# Substitutions in a nanobody designed against a cyanobacterial single-stranded DNA-binding protein

The target is single-stranded DNA-binding protein from Cyanophyceae.

Target sequence: MTWATVTVCGYVAAKPTIRHFERGTVLCSFPVYVNRRKTEGDEVPPLKFQVEIWGNQAETAMNLLDKGARTTVTGRLDEDHYTDKEGQPATALKIRFAEVLDYGVKPAEEPAPASA

Starting nanobody, numbered sequentially along the chain: QVQLVESGGGLVQPGGSLRLSCAASGSISSIVAMGWYRQAPGEQRESVASMFSFGALDYADSVKGRFTISRDNAKNTVALQMNSLKPEDTAVYYCHAFNTRGAGLLDYWGQGTQVTVSS

All structures and effects on binding come from computer modelling, not from measurement.

1. The first candidate has aspartate in place of Leu105, a CDR3 residue of the nanobody that lies against target Thr17 and Ile18. Predicted affinity decreases sharply, and no reliable binding mode emerges. Exchanging a nonpolar contact for a charge may be costly in this version of the loop.

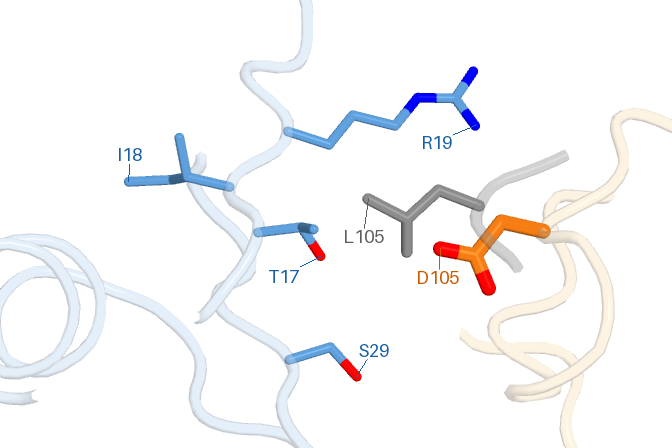
Aspartate in place of Leu105 near target Thr17, Ile18 and Arg19, with the old side chain gray, the new one orange and target residues blue. In every panel, a dashed line is a polar contact in that particular model; the description keeps to bonds found in a majority of the models.

2. Aspartate replaces Ala103, a CDR3 residue that only grazes target Gln50. The substitution is predicted to impair binding severely. The nanobody's placement becomes uncertain, an effect that so marginal a contact does not explain.

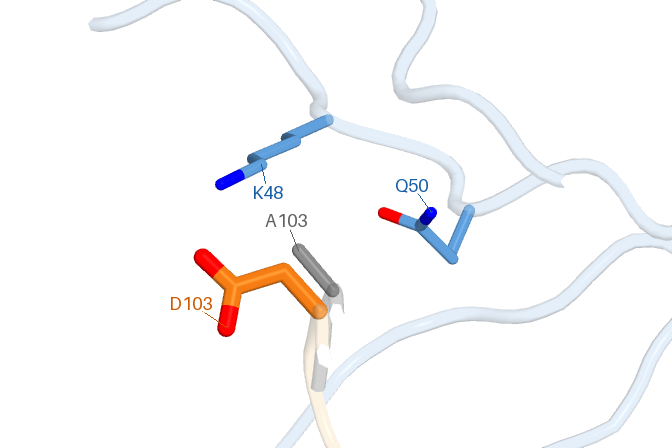
Aspartate in place of Ala103, with target Lys48 and Gln50.

3. This candidate has tyrosine in place of Phe54, whose CDR2 ring rests against target Thr25, Trp54 and Phe97. The complex is predicted to be strongly destabilized, and its geometry is left in doubt. Tyrosine adds only a hydroxyl, which this largely nonpolar patch may be unable to accommodate.

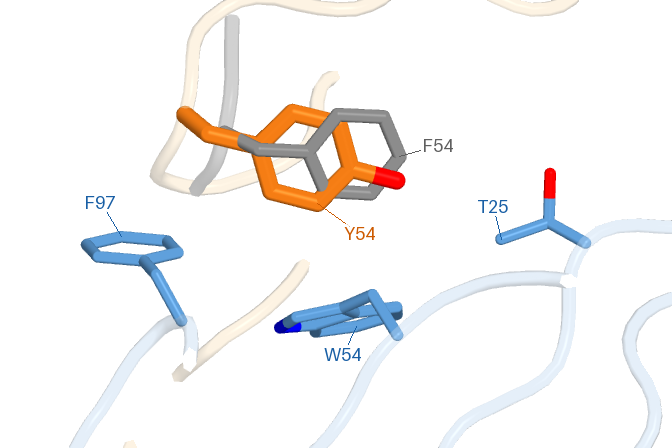
Tyrosine in place of Phe54, overlaid on the baseline pose beside target Thr25, Trp54 and Phe97.

4. Tryptophan takes the place of Thr100 in CDR3. The threonine hydrogen-bonds to target Glu52 and Lys94, with a backbone bond to Lys94 as well. Predicted affinity falls steeply, with no dependable pose. An indole is probably too bulky for this polar site and cannot reproduce the hydroxyl's bonds.

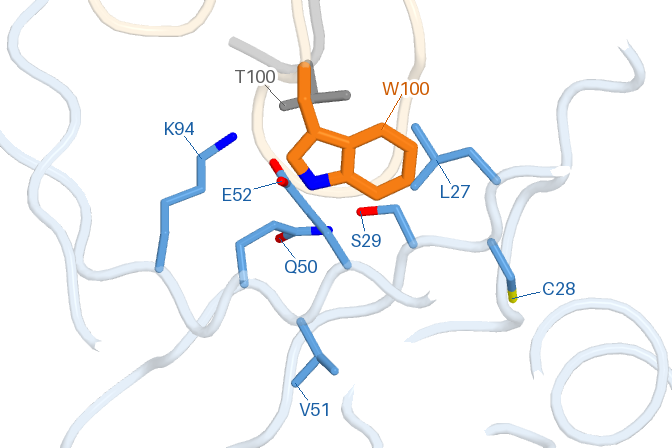
Tryptophan in place of Thr100, overlaid on the baseline pose near target Ser29, Glu52 and Lys94.

5. Arginine is tested in place of Ala103, at the fringe of target Gln50. This is predicted to impair binding greatly, and the model cannot place the nanobody reliably. Since both charges fare poorly as lone substitutions, the cause may lie in loop conformation.

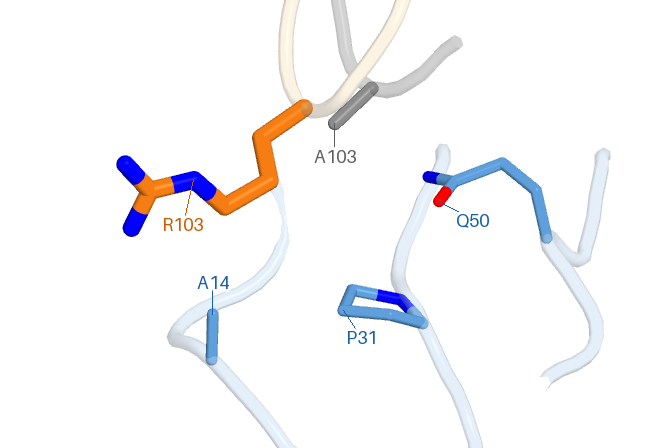
Arginine in place of Ala103, overlaid on the baseline pose near target Ala14, Pro31 and Gln50.

6. This candidate combines glutamate in place of Ala33, a CDR1 residue touching target Phe21, with aspartate in place of both Ala103 (near target Gln50) and Leu105 (against target Thr17 and Ile18). Predicted affinity increases greatly, and all three substitutions enter the baseline. Glu33 keeps the Phe21 contact, Asp105 hydrogen-bonds to Thr17, and Asp103 has no lasting partner. Nanobody Asn99 gains a bond to target Asp80, while nanobody Ser29 and Tyr37 lose theirs to target Asp80 and Glu22. Each aspartate is unfavorable alone and Glu33 is not tested separately, so the gain can be assigned only to the combination.

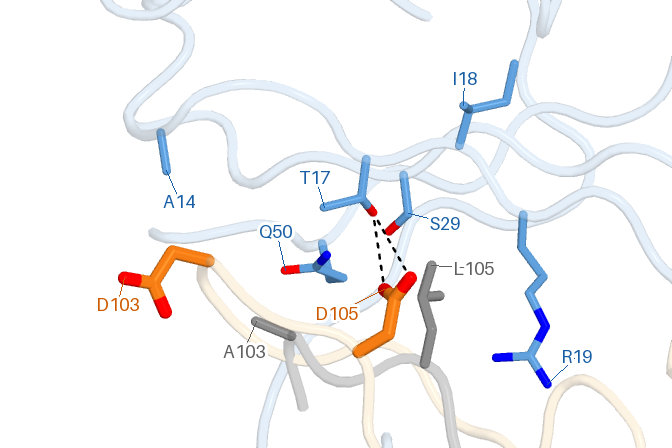
Aspartate in place of Leu105 and Ala103, with target Thr17, Arg19 and Gln50.

7. Leucine replaces Asp103, which has no persistent contact with the target. The change is predicted to destabilize the complex substantially. Leu103 only brushes target Ala14 and Thr17, and nanobody Asn99 loses its bonds to target Asp80 and Lys94. Position 103 may therefore act indirectly, through the shape of CDR3.

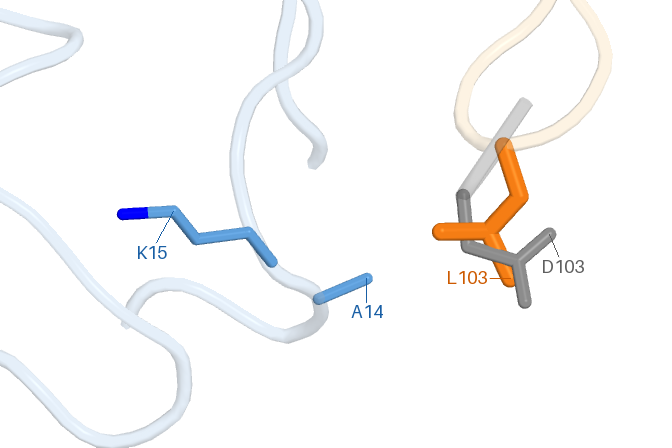
Leucine in place of Asp103, with target Ala14 and Lys15.

8. The next candidate has histidine in place of Phe52, a CDR2 residue nestled against target Phe21, Thr25 and Trp54. A large decrease in affinity is predicted, and no credible pose remains. The smaller, more polar ring likely makes a poor partner for this aromatic surface.

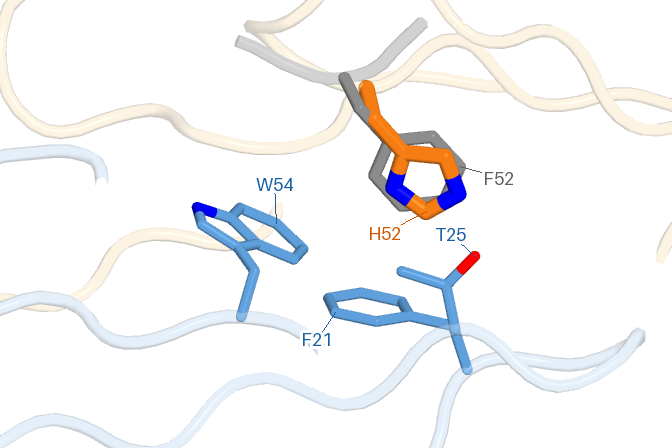
Histidine in place of Phe52, with target Phe21, Thr25 and Trp54.

9. Methionine replaces Phe52, leucine replaces Tyr59 in CDR2, and valine replaces Gly102 in CDR3. Phe52 lies against the aromatic patch, while Tyr59 and Gly102 form backbone hydrogen bonds with target Arg23 and Gln50, respectively. Together the substitutions are predicted to impair binding. Met52 retains target Phe21 and Trp54 but not Thr25, and both backbone bonds disappear. Val102 meets target Pro31, Gln50 and Ala92, which apparently does not make up for the losses.

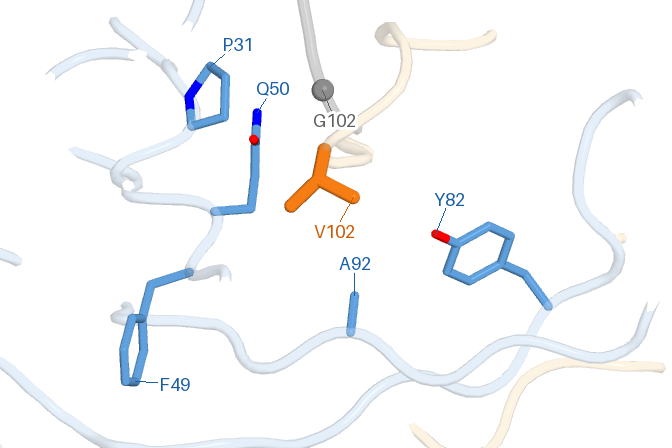
Valine in place of Gly102, with target Pro31, Gln50 and Ala92.

10. This candidate has threonine in place of Ser27 in CDR1, with glutamine in place of His96 and leucine in place of Arg101 in CDR3. Ser27 and His96 lightly touch target His81 and Arg19, respectively; Arg101 forms a salt bridge with target Asp80 and lies against Tyr82. Predicted affinity decreases. Thr27 and Leu101 both contact Tyr82, and Gln96 stays marginal. The salt bridge is gone and nanobody Phe54 leaves target Thr25, but no single cause can be isolated.

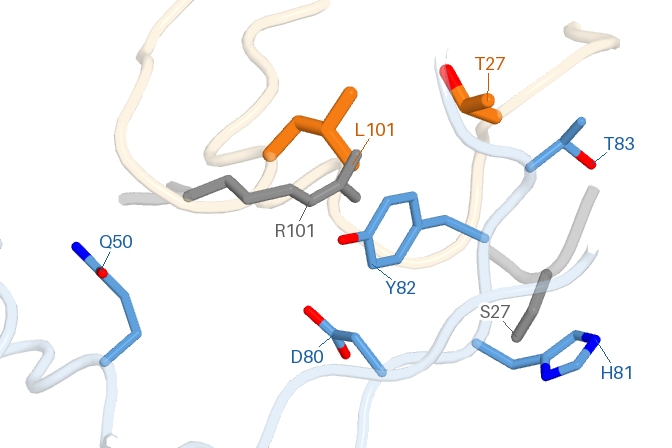
Leucine in place of Arg101 and threonine in place of Ser27, with target Asp80, His81 and Tyr82.

11. Tryptophan replaces Glu33, methionine replaces Phe52, and histidine replaces Asp58. The first two positions touch target Phe21, and Asp58 in CDR2 forms a salt bridge with target Arg23. The set is predicted to destabilize the complex considerably. Trp33 contacts Phe21, but Met52 no longer does. His58 offers Arg23 a hydrogen bond instead of the salt bridge, and framework Ser47 loses its bonds to target Glu22 and Arg23. Disruption around this target loop plausibly contributes.

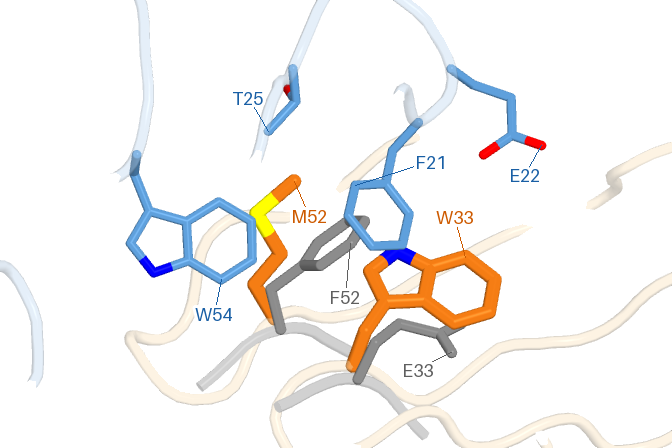
Methionine in place of Phe52 and tryptophan in place of Glu33, with target Phe21, Thr25 and Trp54.

12. Here aspartate stands in place of Ser30, methionine in place of Phe54, and serine in place of Asp58. Ser30 in CDR1 touches target Asp80 and makes a backbone bond to Arg96, Phe54 adjoins target Trp54 and Phe97, and Asp58 pairs with target Arg23. Predicted affinity drops markedly, leaving the pose unresolved. Repulsion from Asp80, loss of the ring and loss of the salt bridge could each play a part.

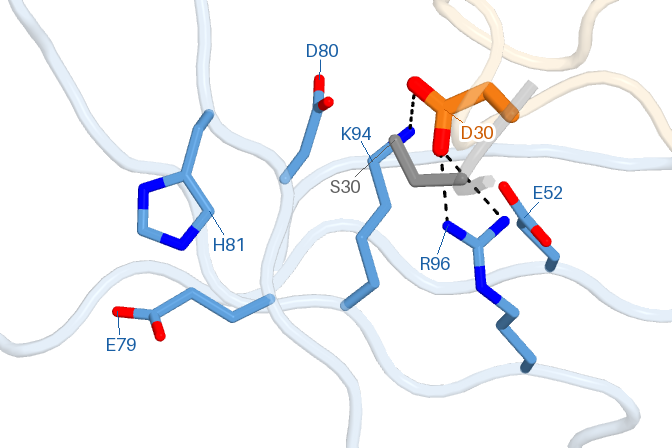
Aspartate in place of Ser30, with target Glu79, Asp80 and Arg96.

13. Aspartate replaces Ser53, a CDR2 residue hydrogen-bonded to target Arg96. Asparagine also replaces Tyr59, whose backbone bonds to target Arg23, and serine replaces the unpartnered Asp103. The combination is predicted to impair binding heavily. No trustworthy pose is found, so the individual effects remain unclear, although an acid beside Arg96 might have seemed complementary.

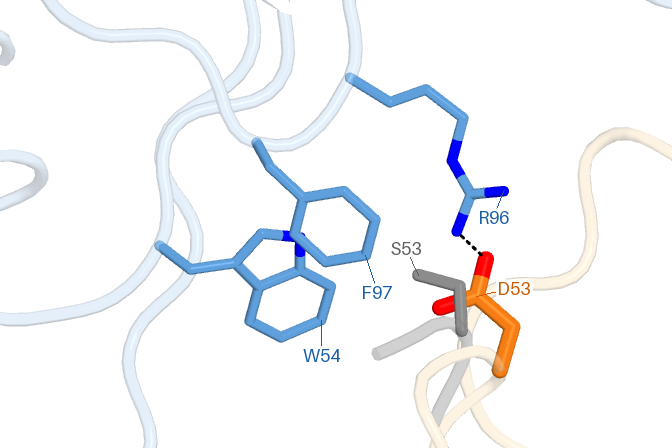
Aspartate in place of Ser53, with target Trp54, Arg96 and Phe97.

14. This candidate has valine in place of Leu106, a CDR3 residue without steady target contact. The substitution is predicted to stabilize the complex and joins the baseline. Val106 likewise has no lasting partner, while nanobody Thr100 loses contact with target Gln50 and Arg101 loses its salt bridge to target Asp80. The contacts do not explain the gain; a β-branched residue may better suit the loop's conformation.

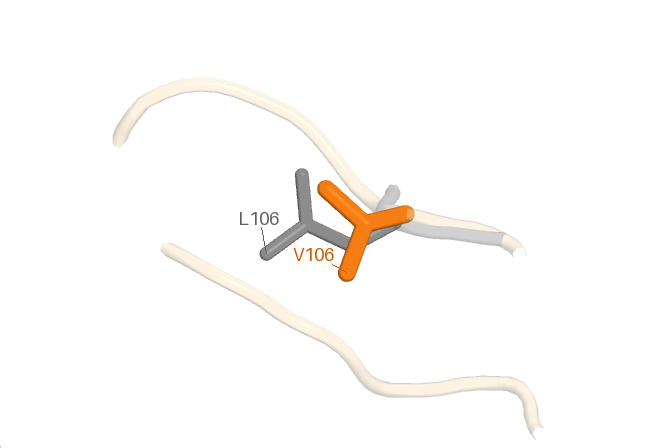
Valine in place of Leu106, with no target residue near enough to be drawn.

15. Serine replaces Asp105, which hydrogen-bonds to target Thr17. Affinity is predicted to decrease. Ser105 makes no sustained contact, and the return of the salt bridge between nanobody Arg101 and target Asp80 does not compensate. In the present loop, serine is probably too short to reach Thr17.

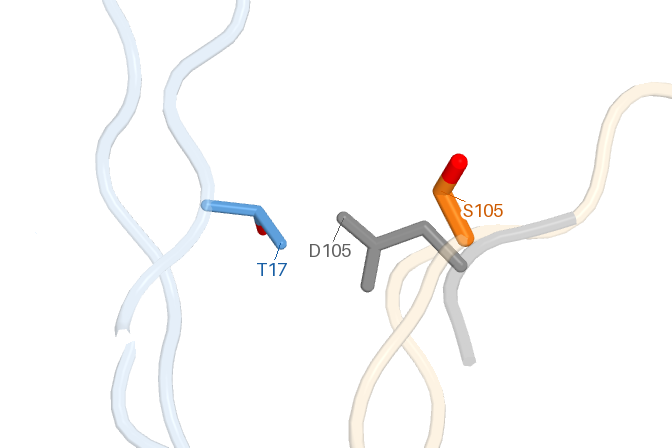
Serine in place of Asp105, with target Thr17.

16. Tyrosine takes the place of both Ser50 and Ser53 in CDR2, and serine that of Asp105. Ser50 skims target Arg23, while Ser53 and Asp105 hydrogen-bond to target Arg96 and Thr17, respectively. Strong destabilization of the complex is predicted. Tyr50 contacts target Phe21 and bonds to the Glu22 backbone, and Tyr53 lies against target Arg96 and Phe97, but both original hydrogen bonds are lost. The decline exceeds that with Ser105 alone, suggesting a further cost from the tyrosines, possibly the lost Arg96 bond.

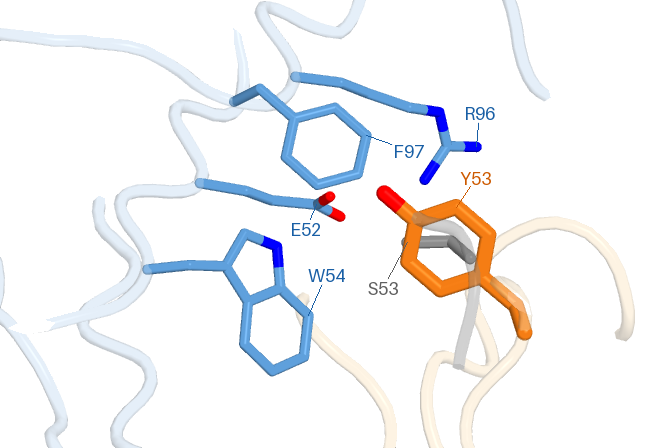
Tyrosine in place of Ser53, with target Trp54, Arg96 and Phe97.

17. Phenylalanine replaces Ile31, a CDR1 residue in faint contact with target Arg96. In CDR3, leucine replaces Asp105, the partner of target Thr17, and asparagine replaces Asp107, which forms a salt bridge with target Arg19. Predicted affinity decreases greatly. Leu105 rests against Thr17, Phe31 and Asn107 have no stable partners, and nanobody Ser53 loses its Arg96 bond. Removing both carboxylates near Arg19 is a likely contributor.

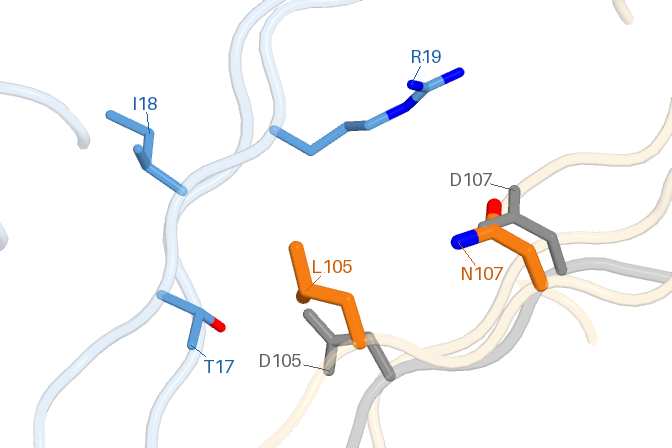
Leucine in place of Asp105 and asparagine in place of Asp107, with target Thr17, Ile18 and Arg19.

18. Tyrosine in place of Ser50, at the edge of target Arg23, is now tested alone. Predicted affinity is essentially unchanged, and the baseline keeps serine. Tyr50 reaches target Phe21, while nanobody Glu33 takes over from Val32 against target Trp54. The ring appears tolerated, which points to Tyr53, or its combination with the other substitutions, as the added cost in candidate 16.

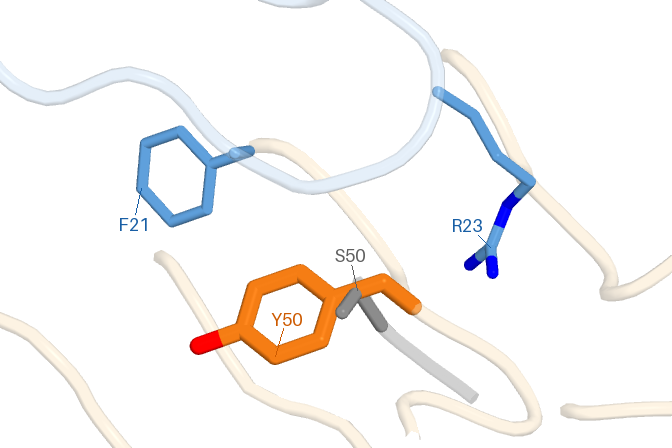
Tyrosine in place of Ser50, with target Phe21 and Arg23.

The best design overall is candidate 14, with glutamate in place of Ala33, aspartate in place of Ala103 and Leu105, and valine in place of Leu106. Its interface is modelled with confidence, and its predicted affinity is far above that of the starting nanobody.

Final sequence: QVQLVESGGGLVQPGGSLRLSCAASGSISSIVEMGWYRQAPGEQRESVASMFSFGALDYADSVKGRFTISRDNAKNTVALQMNSLKPEDTAVYYCHAFNTRGDGDVDYWGQGTQVTVSS

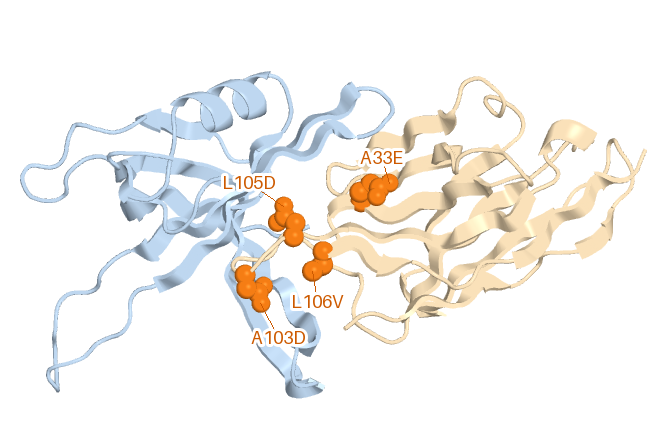
The final complex, with the target pale blue, the nanobody pale orange and side chains that differ from the start as orange spheres.

The predictions favor a binder that covers the target's Phe21, Thr25, Trp54 and Phe97 with phenylalanines at positions 52 and 54, and places a small hydrogen-bonding side chain, Thr100, against target Glu52 and Lys94. The preferred design also pairs Asp58 and Asp107 with target Arg23 and Arg19, and Ser53 with target Arg96, though these positions are varied only in combinations. Its Ser47 and Asn99 add bonds to target Arg23 and Asp80, and its Phe98 lies against target Arg19 and Phe21.

Asp105, bonded to target Thr17, and Asp103 are favored as a set with Glu33 but not as lone additions. Valine is preferred to leucine at 106 despite lacking a steady target contact. The predictions argue against more polar rings at 52 and 54, tryptophan at 100, leucine or arginine at 103, and combinations that give up salt bridges or hydrogen bonds for extra nonpolar contact.